# Designing a minibinder against an MD-2-related lipid-recognition protein

The target is an MD-2-related lipid-recognition domain-containing protein from Rhipicephalinae.

Target sequence: MYDTDSLPPKHENPDDDVITVSDLKIYNAVVGGQMSLEYTMDVTEEIEDGPLAVFEMSSAYVGLPCFEDNFGSCTYRMCEGTSDVEKQIGAPWNNECPIPPGTYHSYLNVTIPSMADLYIEESRLYVEVEYSNSEEYLGCVEFGATVEGA

Starting binder: GIYYINLNKEEMKIMADKIEELVEKGIIPVLPKTRKVILKILEELKKKENVEIKITEEEEGIILKFKPIDEKGKELPFLRLPKEAVKKLFQ

The predicted pose of the binder on its target:
């Protein structure tokens, strides 16, 4: 039975995320090689303009910087991005906003630069991606990878 | 919990010197390759006039995220400190 005296604020309920990522799989996480991610993204409402995927990568003791907008703690445009990574992120919606609501299957190939090895300890890479639009939270996902050759 | 503190240049130098000592003593048990990275990060932070530090508590330690406040500064990579280091740093 529900309690009508304590309804939560509309935008503070995490189950109302506009973007939800599921079925995330990681392949070939090797320093100096090409790592592949595949995942499903569910979008519950149209996303109009300027959505960003904000990556935060870290290992045991230190966060990784952004390496030339291709790997690490980088911010990527989800629409109209011009980098190789940005184009891959935006491919399911033709790299164009608005992004219609729907279920999208995404694939991302990124090179792990050799310099990233300086930051990676215990063969562990932790990744958090926050999706936002004009500083408005849309969703997030966290995952880890074991990185070989680190 | 999440805490914010602001350090001026002198205060940042004191904190950075303490972290460097914890690395040297092995209380923050980084490999030699990562030690150089951490020392470089700390040297850059010592040059900033003001730094905001976001302190996030974890089950096994804390995360320190550094954000220089001046117009020329960029947010720098963050550091994770294990429990043993936290005790020494804030003692």

The structures and binding effects described here are computed, so they are plausible estimates and not measurements.

## Strand 4, helix 2 and their neighboring loops

What does R80E do in the binder's strand 4?

Prediction: It weakens binding. Arginine hydrogen-bonds to target S58 and the S59 backbone and packs against A60 and Y61. The shorter, negatively charged glutamate keeps only the backbone hydrogen bond with Y61, and the binder shifts. The starting design remains the running best.

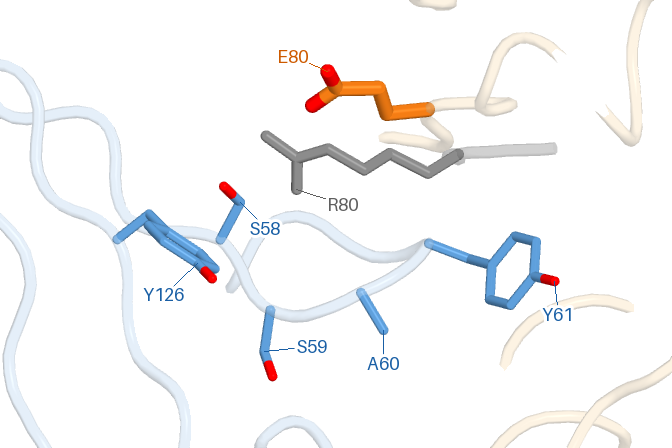
R80E beside target S58, S59, A60 and Y61, with the old side chain gray, the new one orange and target residues blue. Each close-up shows one of several predicted models, with close polar atoms joined by dashes; some don't hold up in repeat predictions, and the text doesn't count them.

What about L31G, in the loop before helix 2?

Prediction: This substitution strengthens binding. Leucine packs against target E121 and bonds to it through the backbone, whereas glycine only grazes A60 and E121. The binder resettles, with its K33 now meeting E121 and its T34 touching target V62. Removing the side chain may make room for this arrangement. L31G is carried into the running best.

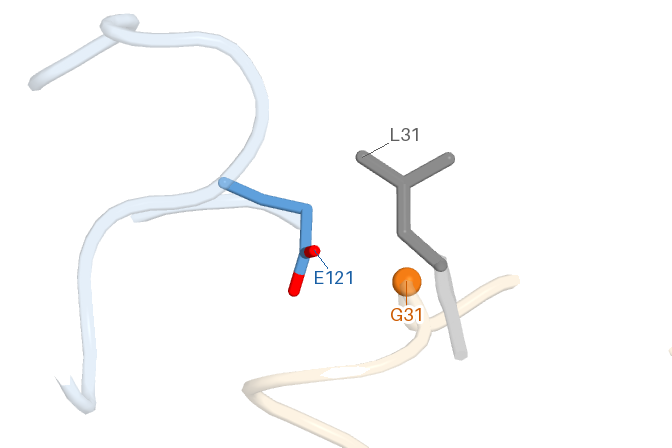
L31G near target E121, with the old binder laid onto the new pose.

How does F78Q fare in the loop before strand 4?

Prediction: It is very harmful. Phenylalanine lies against target G63 and shares a backbone hydrogen bond with it. With polar glutamine, no reliable complex emerges, suggesting that the flat, nonpolar ring helps seat this loop.

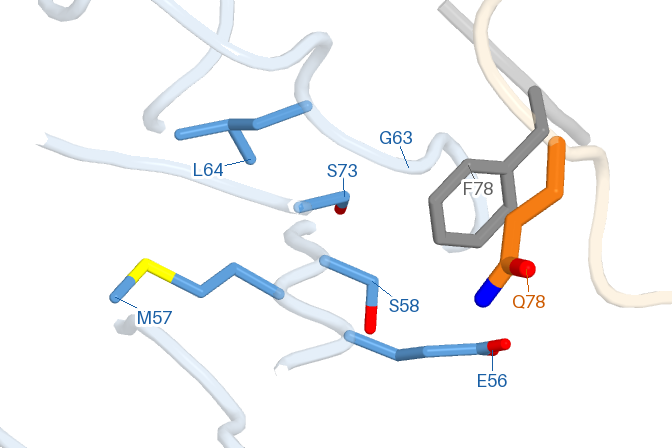
F78Q near target E56, S58 and G63.

What happens with T34L in helix 2?

Prediction: Binding becomes much weaker. Threonine packs against target V62 and Y119 and hydrogen-bonds to E121 through both backbone and side chain. Leucine touches all of these residues but makes neither bond, so nonpolar packing seems a poor replacement for polar contacts here.

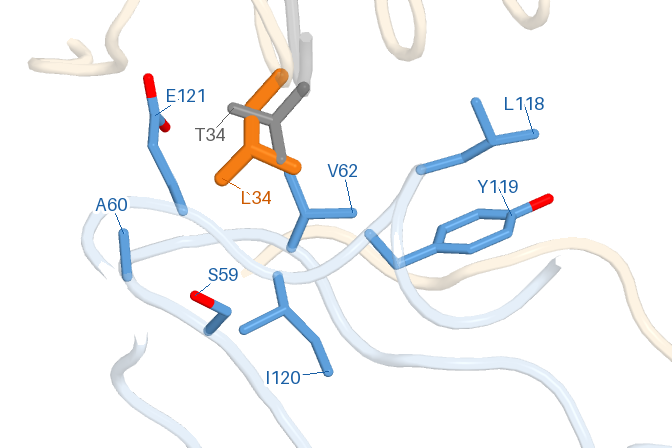
T34L among target V62, Y119 and E121.

What is the effect of P77S/F78H, in the loop before strand 4?

Prediction: The pair weakens binding sharply. Serine trades proline's packing on target P65 and Y119 for a hydrogen bond to the G63 backbone. Histidine retains phenylalanine's contacts with G63, but the binder shifts. A more polar loop may suit this surface less well, though neither substitution can be blamed separately.

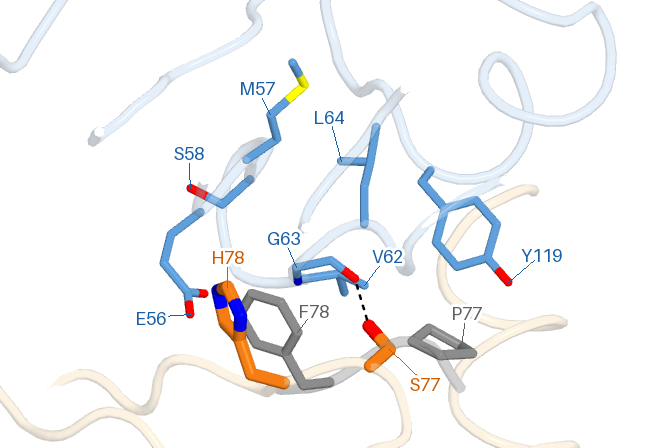
P77S/F78H near target V62, G63 and Y119.

## Contacts around target Y61 and the L118–Y119 helix

What follows from E75F/P82N, in a binder loop and strand 4?

Prediction: Together they do considerable harm. In the running best, E75 rests on target C66 and P82 on target Y61. The variant has no dependable pose, leaving no new contacts to show which substitution is responsible.

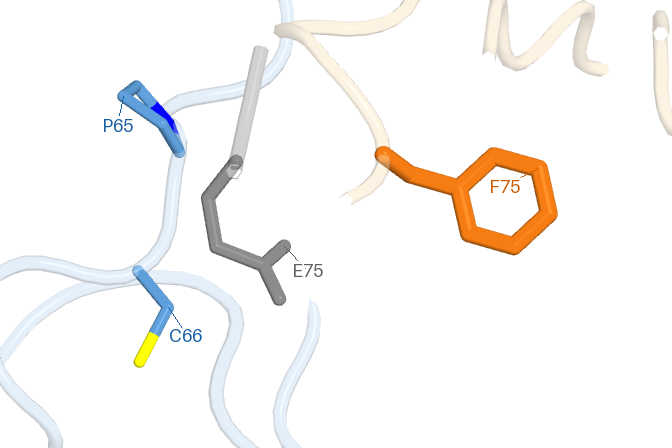
E75F near target P65 and C66, with the variant laid onto the earlier design's pose.

And P82K on its own?

Prediction: It is harmful. Lysine still packs against target Y61, while binder P77 loses touch with target P65. Proline's rigidity may help position the strand, but the contacts offer little explanation.

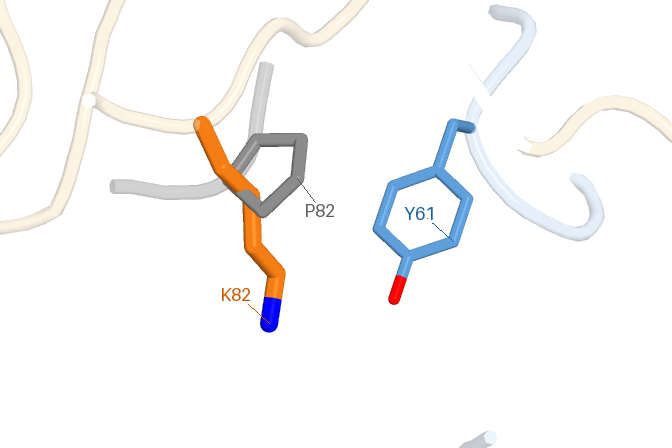
P82K beside target Y61.

How does K33R/L79M, in helix 2 and strand 4, compare?

Prediction: It greatly weakens binding, and no convincing pose remains. K33 forms a salt bridge with target D117 and hydrogen-bonds to the D117 and I120 backbones, while L79 only brushes target Y61 and V62. Arginine preserves the charge, yet its broader tip may fit poorly. Methionine could also be responsible.

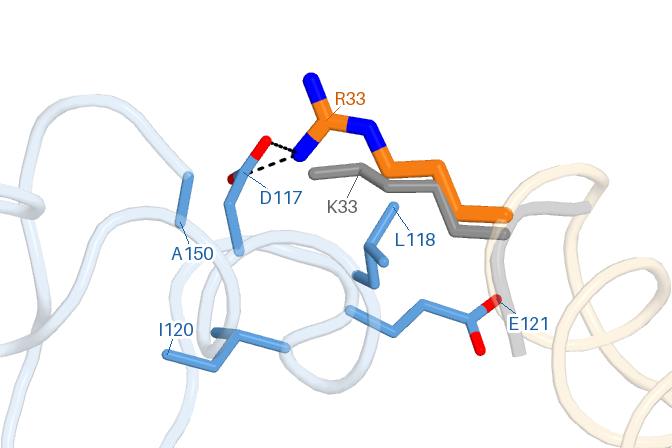
K33R near target D117, I120 and E121.

What does V37W/E75H, in helix 2 and a loop, bring?

Prediction: Binding suffers badly. V37 nestles against target L118 and Y119, and E75 touches target C66, but the variant cannot be placed reliably. Tryptophan may be too large for valine's space, although its effect cannot be separated from histidine's.

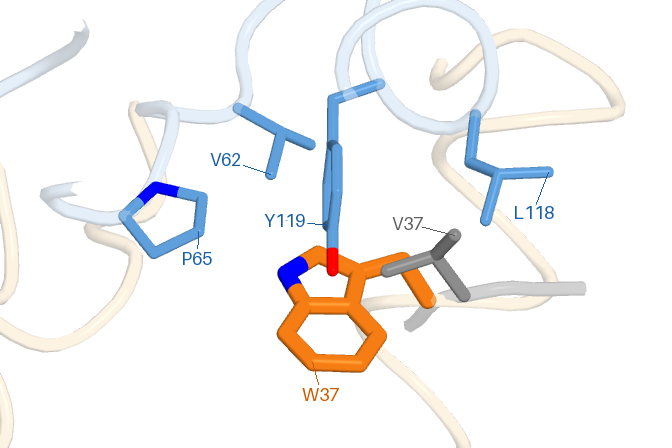
V37W near target V62, L118 and Y119.

## The binder's strands and the target's E56–P65 stretch

What does I63R/F78L do, in strand 3 and the loop before strand 4?

Prediction: The pair is harmful. Binder I63 hardly reaches target E56, whereas arginine forms a salt bridge with target E128 but also approaches the like charge of target K10. Leucine keeps phenylalanine's contacts with target G63. The binder shifts, and its R80 loses a salt bridge to E56, so the new charge pairing comes with costs.

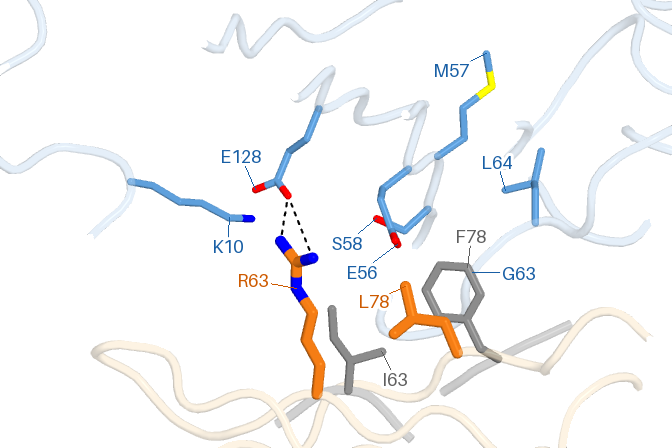
I63R/F78L near target K10, E56, G63 and E128.

How does F78T/L79W fare at the start of strand 4?

Prediction: It weakens binding substantially. Threonine keeps the backbone bond with target G63 but loses phenylalanine's packing there. Tryptophan presses on target Y61 and V62, which leucine only skims, while binder P77 leaves target P65. The extra packing at 79 apparently cannot offset the pair's losses.

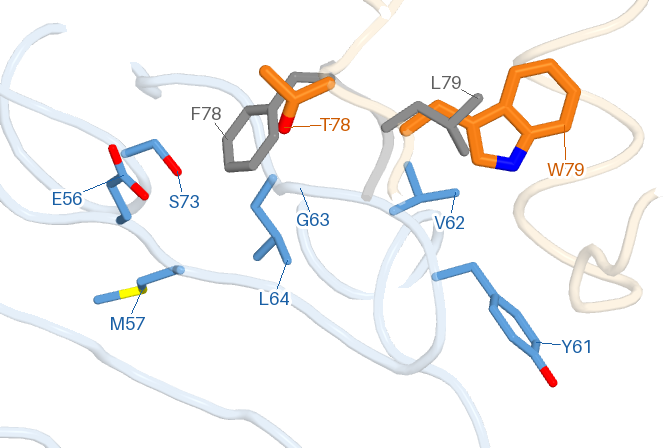
F78T/L79W near target Y61, V62 and G63.

What about P82A in strand 4?

Prediction: This is highly harmful. Alanine loses proline's contact with target Y61 and finds no stable replacement, and the binder shifts. Lysine kept that contact and cost less, which suggests that reaching Y61 matters alongside proline's shape.

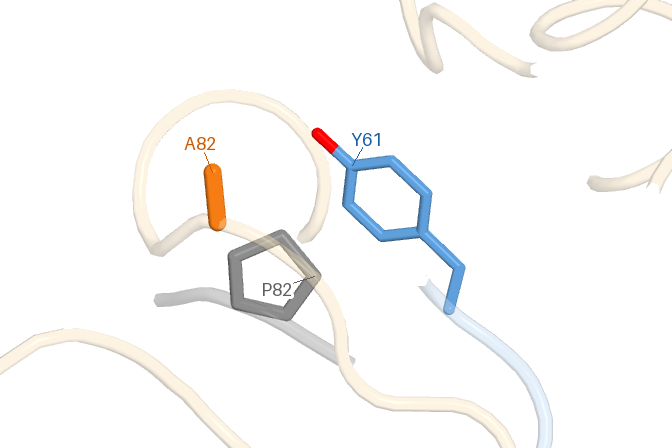
P82A beside target Y61.

What happens with P77L in the loop before strand 4?

Prediction: Binding weakens. Proline packs against target P65 and Y119, but leucine makes no lasting contact, and binder K33 loses E121 as the pose changes. Both residues are nonpolar, so proline's compact ring and constrained backbone probably make the difference.

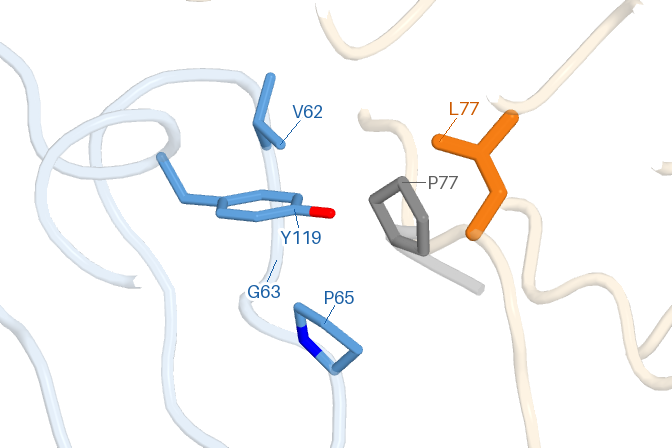
P77L near target P65 and Y119.

What does F78L do alone?

Prediction: It is very harmful. Phenylalanine's seat on target G63 gives way to an uncertain pose, again suggesting a preference for the aromatic ring. Because I63R/F78L fares less badly, arginine at binder position 63 may partly compensate for leucine.

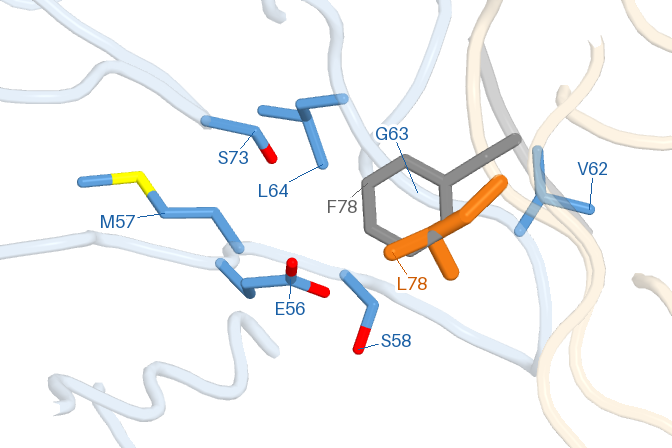
F78L near target E56, S58 and G63.

How does L79K affect strand 4?

Prediction: It weakens binding. Where leucine makes only glancing contact, lysine packs on target S58 and forms a backbone bond with Y61. Binder P77 moves from target P65 to G63. The strand seems to slide into a less favorable alignment, so new contacts need not mean a better fit.

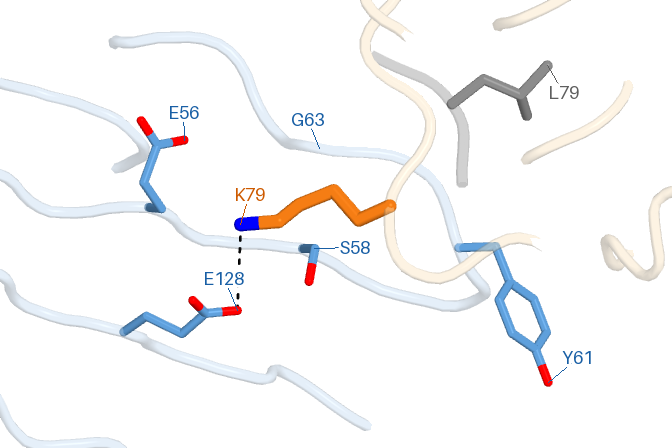
L79K near target S58, Y61 and G63, with the old binder laid onto the new pose.

## Loops, helix 2 and strand 3

What is the effect of the loop substitutions P29V/E75D?

Prediction: They weaken binding considerably. Proline packs on target Y61, which valine scarcely touches. Glutamate rests on target C66, while the shorter aspartate only grazes P65, C66 and S73. Either loosened contact could contribute.

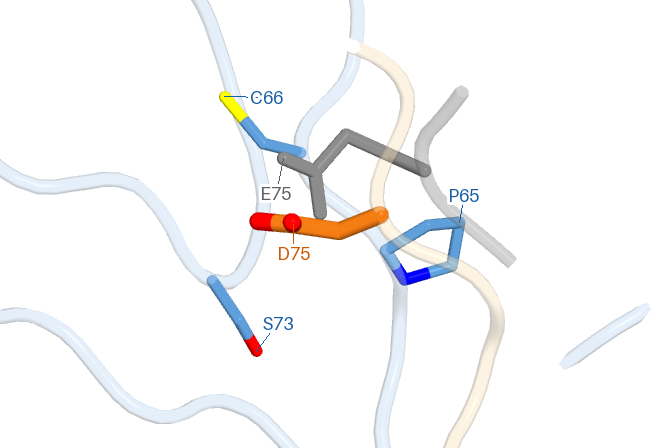
E75D near target P65, C66 and S73.

What does T34N/I63K do, in helix 2 and strand 3?

Prediction: It greatly strengthens binding. Asparagine gives up threonine's packing on target Y119 and its side-chain bond to E121, but hydrogen-bonds to the target backbone at S59 and Y61. It keeps the V62 packing and the backbone bond to E121. Lysine turns isoleucine's faint contact with target E56 into a salt bridge. Binder I28 and V30 also settle against Y61, while E75 leaves C66. Both new side chains seem well matched to their partners, but their contributions cannot be separated. Both are carried forward.

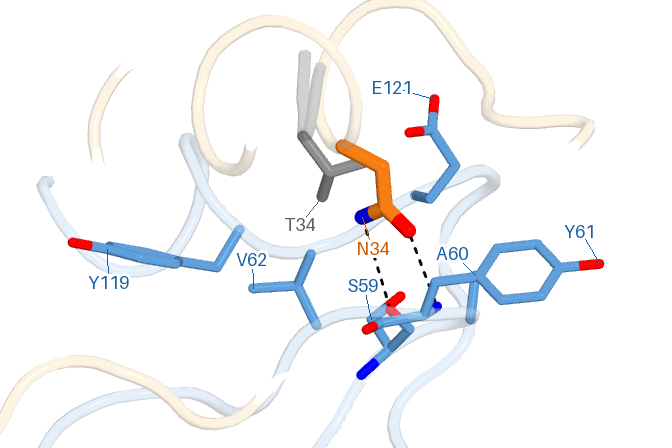
T34N among target S59, Y61, V62 and E121.

## What the target favors

The best design overall is L31G/T34N/I63K, which has a confidently modelled interface and is predicted to bind much more strongly than the starting design.

Final binder: GIYYINLNKEEMKIMADKIEELVEKGIIPVGPKNRKVILKILEELKKKENVEIKITEEEEGIKLKFKPIDEKGKELPFLRLPKEAVKKLFQ

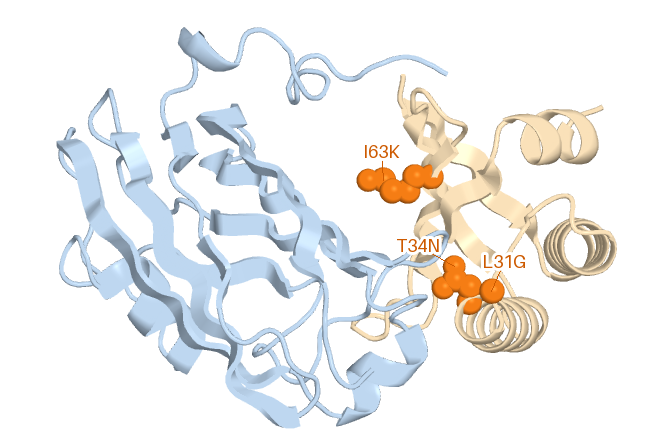
The final complex, with the target pale blue, the binder pale orange and side chains that differ from the start shown as orange spheres.

The predictions favor a binder that surrounds target Y61 and V62 with nonpolar groups. Binder I28, P29, V30 and P82 meet Y61, while V37 and I38 cover V62. F78 lays an aromatic ring against target E56, S58 and G63, and backbone hydrogen bonds from binder positions 78 and 80 hold this edge in place.

They also favor positive side chains facing the target's acids: binder K33 with D117, K63 and K65 with E56, and R80 with E128. Binder position 34 suits a small polar side chain, with asparagine reaching the target backbone in the best design, and position 31 does better as glycine than as leucine.

The modelled outcomes argue against an acid at binder position 80, leucine at 34, lysine at 79, and replacing F78 or the prolines at 77 and 82. Substitutions at 29, 33, 37 and 75 fare poorly too, but they appear only in pairs, so the case against each is less certain.